An exposed β-strand beside a proline-rich loop offers a binder backbone to pair with and small nonpolar patches to cover, but here they lie among arginines that are comfortable in water. The problem is to bury the greasy surface while accommodating the charge. The target is an SRPBCC domain-containing protein from Phenylobacterium, and the binder is a 90-residue miniprotein. All structures and binding outcomes here come from computer prediction rather than experiment.

Target sequence: MPHEAEVHAQIEVPVPREEAYRRFLELGRWWPAAYSFAGEAGFAGGRIEPHPGGHWYEEDRSGQRLSWGPVRMAAPGRRLVLGWGVALDRTPEAPERTSEVDVDFSPSNGGTRVEIRHRQMNRHGEGWAAFHDAMRGPNGWPMILDAFAAACGR

Starting binder: MMTEEELRELVRELLRELGYEDYDDDDFLVMWAEDENGNFYAFVLPKDGREAYIFEFGPNEDGGYDALLAIALDFEDEDDFFDFFEDFFR

In silico complex, binder last:
Amino acid sequence: MPHEAEVHAQIEVPVPREEAYRRFLELGRWWPAAYSFAGEAGFAGGRIEPHPGGHWYEEDRSGQRLSWGPVRMAAPGRRLVLGWGVALDRTPEAPERTSEVDVDFSPSNGGTRVEIRHRQMNRHGEGWAAFHDAMRGPNGWPMILDAFAAACGR
Amino acid sequence: MMTEEELRELVRELLRELGYEDYDDDDFLVMWAEDENGNFYAFVLPKDGREAYIFEFGPNEDGGYDALLAIALDFEDEDDFFDFFEDFFR
Repeated sequence: MPHEAEVHAQIEVPVPREEAYRRFLELGRWWPAAYSFAGEAGFAGGRIEPHPGGHWYEEDRSGQRLSWGPVRMAAPGRRLVLGWGVALDRTPEAPERTSEVDVDFSPSNGGTRVEIRHRQMNRHGEGWAAFHDAMRGPNGWPMILDAFAAACGR
Repeated sequence: MMTEEELRELVRELLRELGYEDYDDDDFLVMWAEDENGNFYAFVLPKDGREAYIFEFGPNEDGGYDALLAIALDFEDEDDFFDFFEDFFR
């Protein structure tokens, strides 16, 4: 059942799709620090690198980067496909243990609808259901997207 | 590892070989996706045209990339171009 291991979330933002896309790439400007490995005290930046071989990552206050996974696809102003492949001990996951985050940008009411589909979360193995439940809940993807909308002037 | 500037330079160089000698980085749209083999496809639309190009790139021995395939296709607009791109990778 595809939806059993998948989280769907979306938000409306009051900027054009090209601007929403550009701002989305700059994780350090909007991503909630509590939802990072470095946490509130350590989170200092992050970015999505929209090129082949790129990663999305956080950066701590010492300047150390932690990759969250690869960027698989980038279509400016329209779509990103990201891999989520970092374990709780901050080591990279094997490719077969990564999940996929699809981000879609579409015009809506003079602004942009930003839609997340975090798919194949069961690939993480033991503990995946708890992760899935956390991210589908109000403090997961919905709260992360609320932070993005706030950064865009909602 | 490639930077966004290196991707655009690679694309611009190939467009020059196709006769687009006046194009700068801002004169074309690039969408890309990785394939199963570690190669990537770049879908390129010159912004003042409707003819788009699909390039396949693979890593070479020198730390760069070689063009493995180049095709030209026609589209009505950017939305049609994106729809084709998305369907290509479904």

In the starting model, the binder's first strand pairs with the target's backbone at Arg72 and Ala74. The binder's N-terminus lies by the target's Pro50–Gly53 loop, and its second helix runs past the target's Met73, Arg78 and Arg79.

## Positions 4 and 40

Binder Glu4 only grazes the target's Pro50 and His51, while binder Phe40 rests on Pro52. How would binding shift with E4F/F40W?

It would probably weaken greatly, so the starting design stays. No reliable binding pose emerges. The larger rings may crowd the loop, but neither mutation can be blamed individually.

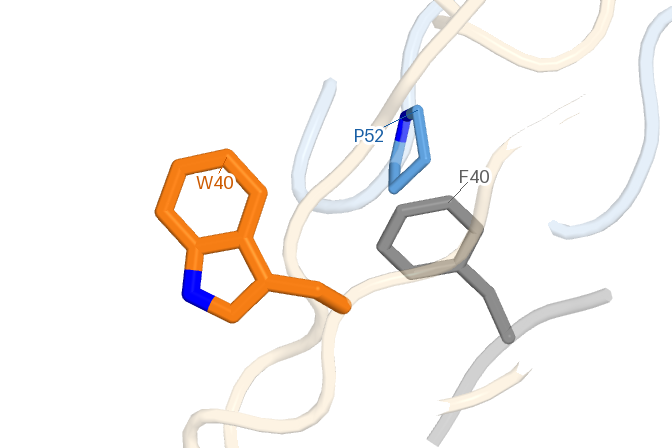
F40W beside target Pro52, with the candidate laid onto the earlier pose; old side chains are gray, new ones orange and target residues blue. These views use one predicted model apiece and draw its polar contacts as dashes; some don't hold up in repeat predictions, and the text doesn't count them.

## Positions 34 and 78

Binder Glu34 hydrogen-bonds to the backbone of target Gly53 and pairs its own backbone with Arg72. Binder Glu78 forms a salt bridge with target Arg78. What is the effect of E34I/E78D?

It is unfavourable: predicted binding suffers, and the candidate is dropped. Ile34 keeps the backbone pairing and touches Pro52, but cannot make the side-chain hydrogen bond. Asp78 hardly reaches Arg78, suggesting that the right charge also needs enough length.

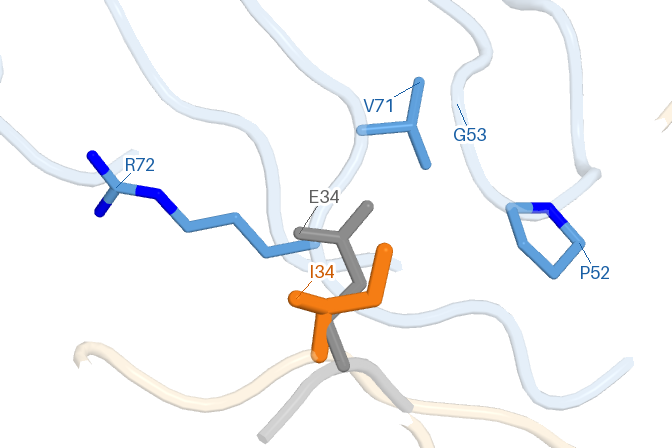
E34I among target Pro52, Gly53, Val71 and Arg72.

## Positions 33 and 82

Binder Ala33 sits against target Met73, and binder Phe82 covers Ala75, Arg78 and Arg79. Does A33E/F82T help or hurt?

It is predicted to hurt badly, leaving no trustworthy pose, and is discarded. Glutamate probably brings charge into a nonpolar contact, while threonine is too small to replace a ring lying along arginine side chains. Either could be enough.

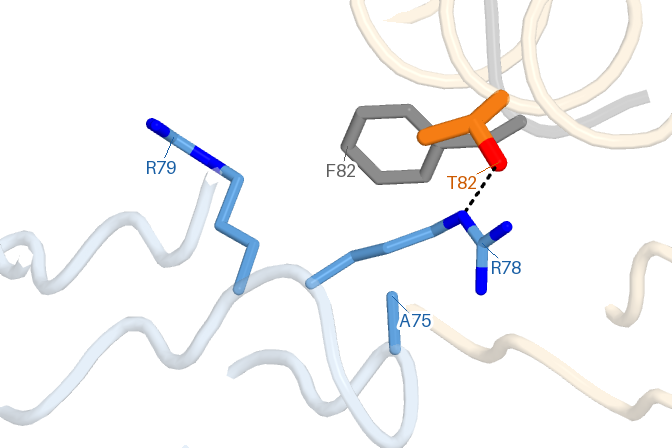
F82T opposite target Ala75, Arg78 and Arg79.

## Positions 29 and 30

On the binder's first strand, Leu29 leans on target Pro76, and Val30 brushes Ala74 and Pro76. What would L29Y/V30Q do to binding?

It would likely weaken it sharply, and the starting design stands. The complex cannot be modelled with confidence. Valine favours strands, so replacing it next to a bulky new tyrosine may unsettle the pairing segment.

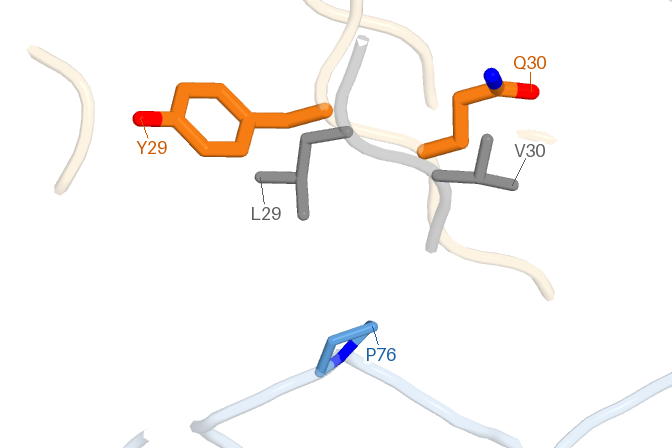
L29Y/V30Q near target Pro76.

## Positions 7 and 26

Leu7, in the binder's first helix, just reaches target Pro52. Asp26, in a binder loop, has no lasting contact. How should we characterise L7F/D26E?

As favourable: predicted binding improves, making this the best design so far. Phe7 lies against both His51 and Pro52, while Glu26 stays clear of the target. Aromatic faces stack well on histidine and proline rings, so L7F is the likelier cause, though it is not tested alone.

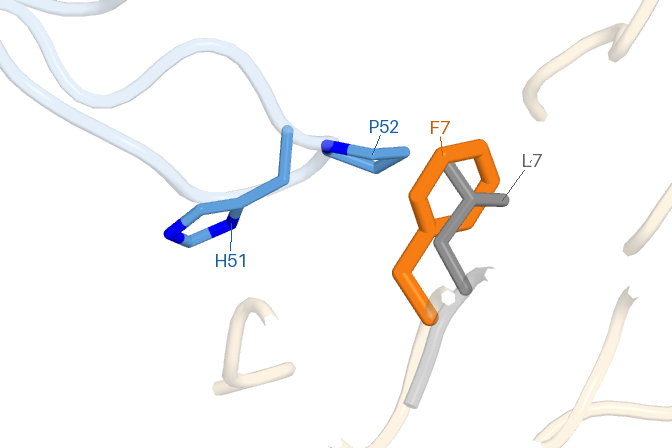
L7F beside target His51 and Pro52.

## Positions 7 and 78

Binder Phe7 now covers target His51 and Pro52, and binder Glu78 still pairs with target Arg78. Is F7L/E78Y a help or a hindrance?

It is a large predicted hindrance and is not kept. Leu7 again scarcely meets Pro52. Tyr78 lies along Arg78 and hydrogen-bonds to the backbone of Pro76, but these gains apparently cannot repay the loss of both the ring contact and the salt bridge.

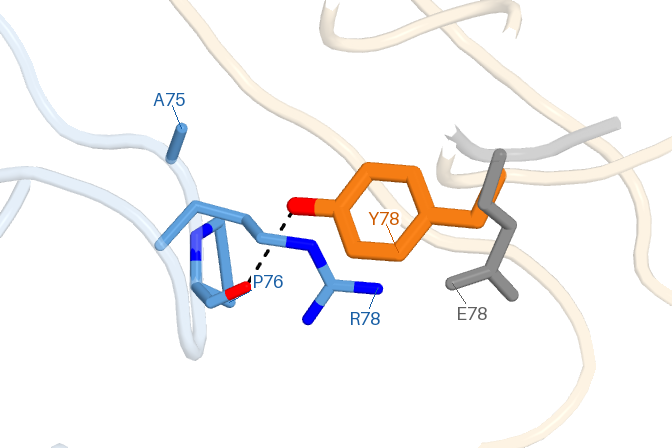
E78Y near target Ala75, Pro76 and Arg78.

## Positions 29 and 79

Binder Leu29 touches target Pro76, and binder Asp79 also forms a salt bridge with Arg78. How would binding respond to L29A/D79V?

It would probably weaken, so the best design so far is unchanged. Neither new residue holds a contact. Binder Phe82 also loses Ala75 and Arg79, and binder Glu86 loses its salt bridge to Arg79. Asp79 may therefore help hold the whole helix in place.

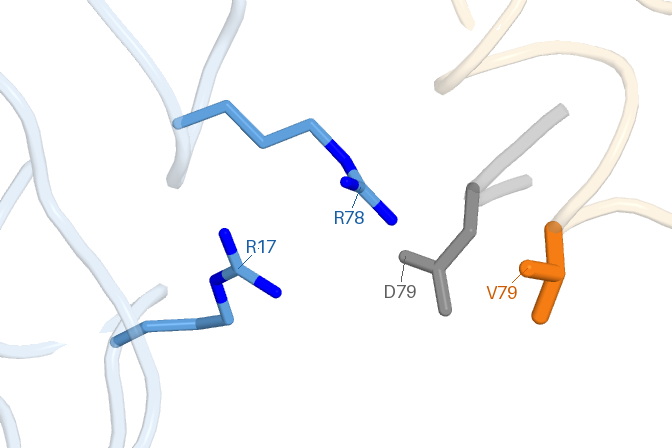
D79V with target Arg17 and Arg78.

## Positions 4 and 31

In the current model, binder Glu4 forms a salt bridge with target Arg47 and rests on His51. Binder Met31 contacts Ala75. What effect does E4F/M31L have?

A strongly unfavourable one on predicted binding, and the candidate is rejected. The binder adopts a different pose, with neither new residue in steady contact. Both candidates carrying E4F fare poorly, which casts suspicion on it, but branched leucine may also fit less well than flexible methionine.

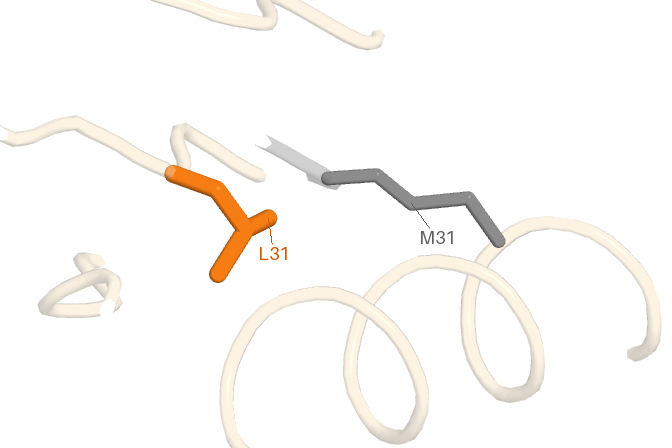
M31L, with the old binder laid onto the new pose and no target residue close enough to draw.

## Positions 4 and 7

Binder Glu4 engages target Arg47 and His51, next to binder Phe7 on His51 and Pro52. Does E4N/F7I hurt or help?

It hurts predicted binding severely and is set aside. Asn4 and Ile7 retain the loop contacts, but the Arg47 salt bridge disappears and binder Met2 leaves Pro52. Touching the same residues may be insufficient without the charge or the flat ring.

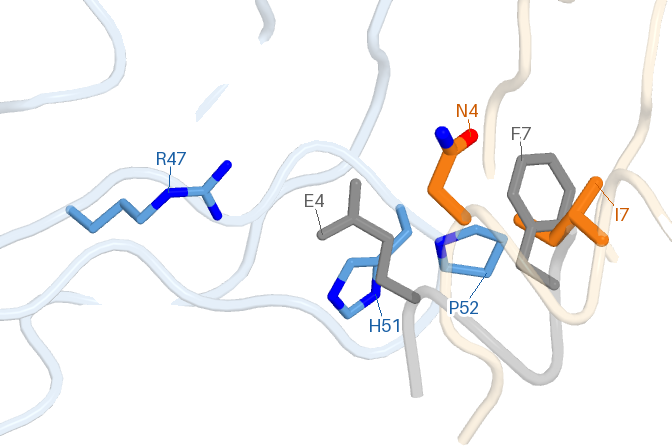
E4N/F7I facing target Arg47, His51 and Pro52.

## Positions 33 and 40

Binder Ala33 meets target Met73, and binder Phe40 meets Pro52. Would binding move with A33V/F40I?

It would probably stay about the same, so the best design so far remains. Val33 and Ile40 keep those partners, although binder Phe89 loses Met73. Both positions seem to tolerate these branched nonpolar side chains, unless opposing effects cancel.

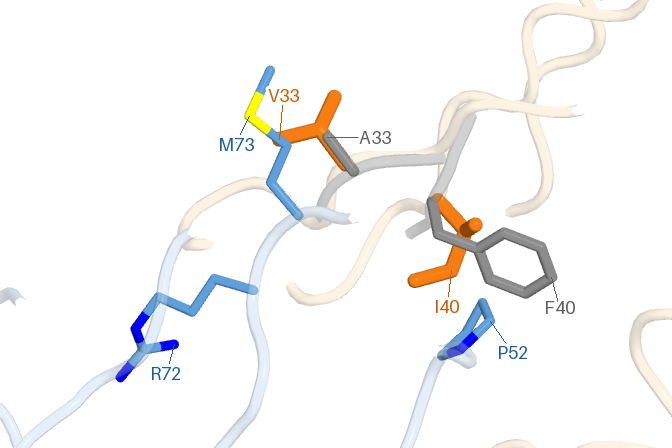
A33V/F40I with target Pro52, Arg72 and Met73.

## Positions 50 and 52

The binder's own Arg50, in a loop, and Ala52, in its third strand, make no steady contact with the target. What is the effect of R50E/A52G?

It is favourable: predicted binding improves, and both mutations are carried forward. Neither new residue engages the target, and binder Leu29 loses Pro76, so the contacts do not explain the gain. A more negative binder might suit this arginine-rich site.

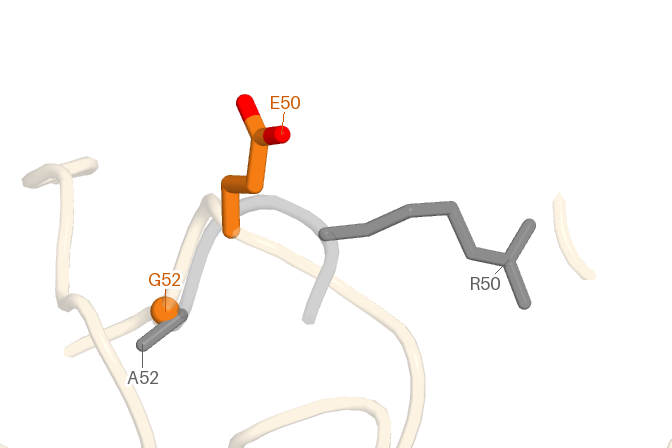
R50E/A52G, with no target residue near enough to show.

## Positions 7 and 82

Binder Phe7 now rests on target Pro52, while binder Phe82 spans Ala75, Arg78 and Arg79. Does F7K/F82H help or hurt?

It is expected to hurt greatly and is not adopted. Lys7 still touches Pro52, but His82 keeps only Arg78. The binder loses the Glu78 and Glu86 salt bridges, along with Met2's contact with Pro52. Binder Glu4 gains a hydrogen bond to His51 and a contact with Pro52, and binder Glu36 pairs with target Arg123, evidently without compensating. The smaller, more polar histidine may seat the helix poorly.

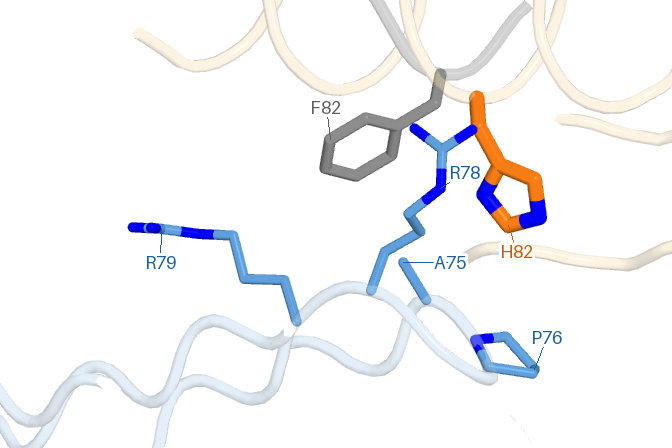
F82H opposite target Ala75, Pro76, Arg78 and Arg79.

## Positions 32 and 82

Binder Trp32 nestles between the target's Pro50–Pro52 loop and Val71–Ala74 segment, hydrogen-bonding to the Pro50 backbone and pairing its own backbone with Ala74. Binder Phe82 covers Ala75, Arg78 and Arg79. How would binding change with W32Q/F82Y?

It would likely fall steeply, with no dependable pose, so the candidate is dropped. Glutamine cannot supply the indole's broad surface, making it the main suspect, although tyrosine's added hydroxyl could contribute.

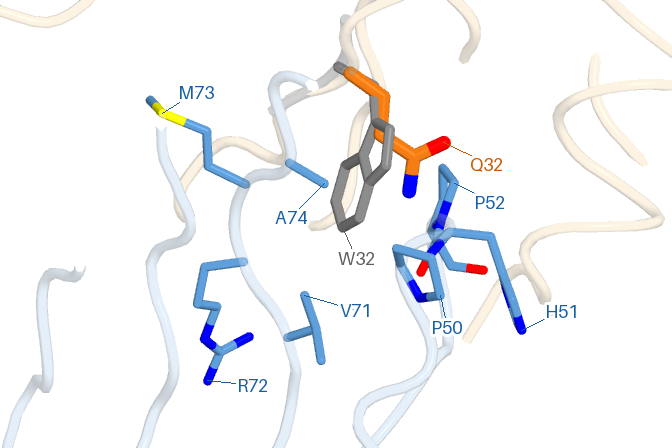
W32Q against target Pro50–Pro52 and Val71–Ala74, with the candidate laid onto the earlier pose.

## Positions 34 and 89

Binder Glu34 now forms a salt bridge with target Arg72 alongside their backbone pairing. Binder Phe89 rests on Met73. How does E34K/F89Q affect binding?

Very unfavourably, by prediction, and it is not retained. Lys34 keeps only the backbone bond, Gln89 hardly touches Met73, and binder Leu29 regains Pro76. Placing positive charge beside arginine while uncovering methionine plausibly explains the loss.

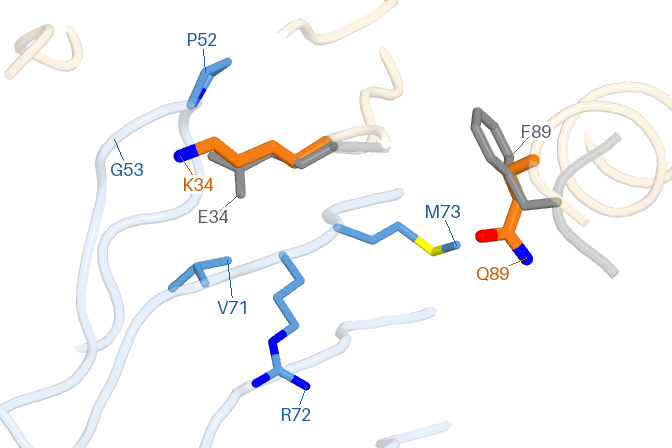
E34K/F89Q with target Pro52, Gly53, Val71, Arg72 and Met73.

## Positions 2 and 18

Binder Met2 lies on target Pro52, whereas Leu18, in the binder's first helix, has no steady target contact. Does M2D/L18A hurt or help?

It is predicted to help and becomes the best design so far. Asp2 only brushes His51, Ala18 stays away, and binder Met1 takes over the contact with Pro52. That exchange or the added negative charge may contribute, but the contacts give no clear explanation.

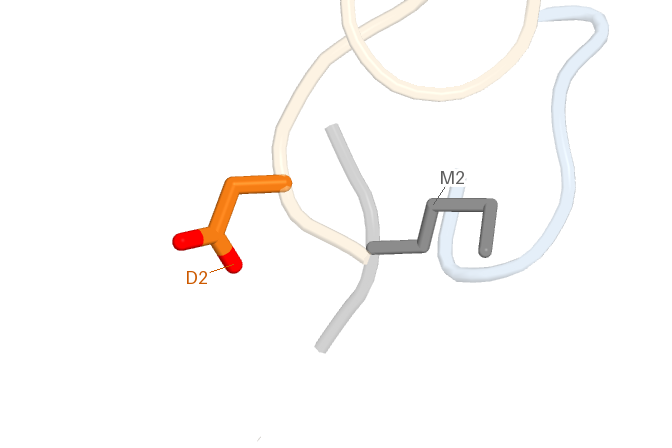
M2D, with the old binder laid onto the new pose and no target residue within drawing range.

## What the target asks of a binder

The best design overall carries M2D/L7F/L18A/D26E/R50E/A52G. Its modelled interface is confident, and it is predicted to bind far better than the start.

Final binder: MDTEEEFRELVRELLREAGYEDYDDEDFLVMWAEDENGNFYAFVLPKDGEEGYIFEFGPNEDGGYDALLAIALDFEDEDDFFDFFEDFFR

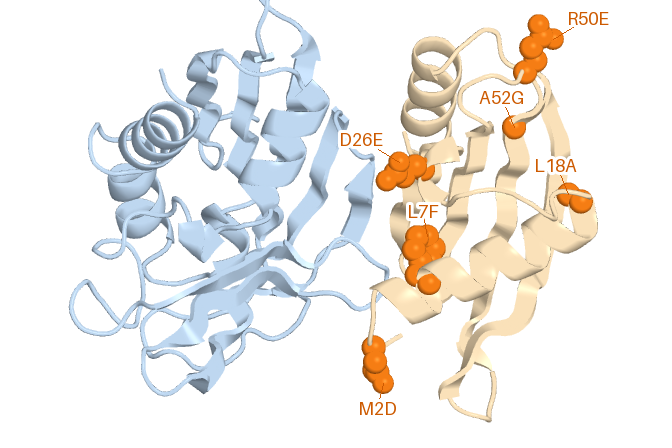
The final complex, with the target pale blue, the binder pale orange and side chains that differ from the start as orange spheres.

Mutations came in pairs, so individual preferences are inferences. The predictions favor a binder strand paired with the target's Arg72 and Ala74, with Trp32 as the central anchor. They favor phenylalanine at binder position 7 against the His51–Pro52 loop, and at 82 across Ala75, Arg78 and Arg79. Nonpolar side chains suit binder positions 33, 85 and 89 around target Met73, as well as 31 on Ala75 and 40 on Pro52, with some latitude at 33 and 40.

Around this core, the predictions favor acids: binder Glu78 and Asp79 for target Arg78, Glu86 for Arg79, and glutamates at 4 and 34, whose salt bridges appear only in some models. They argue against shortening or neutralising those acids, putting positive charge beside the arginines, adding bulk at 4, 29 or 40, and replacing the anchoring rings with smaller or more polar side chains.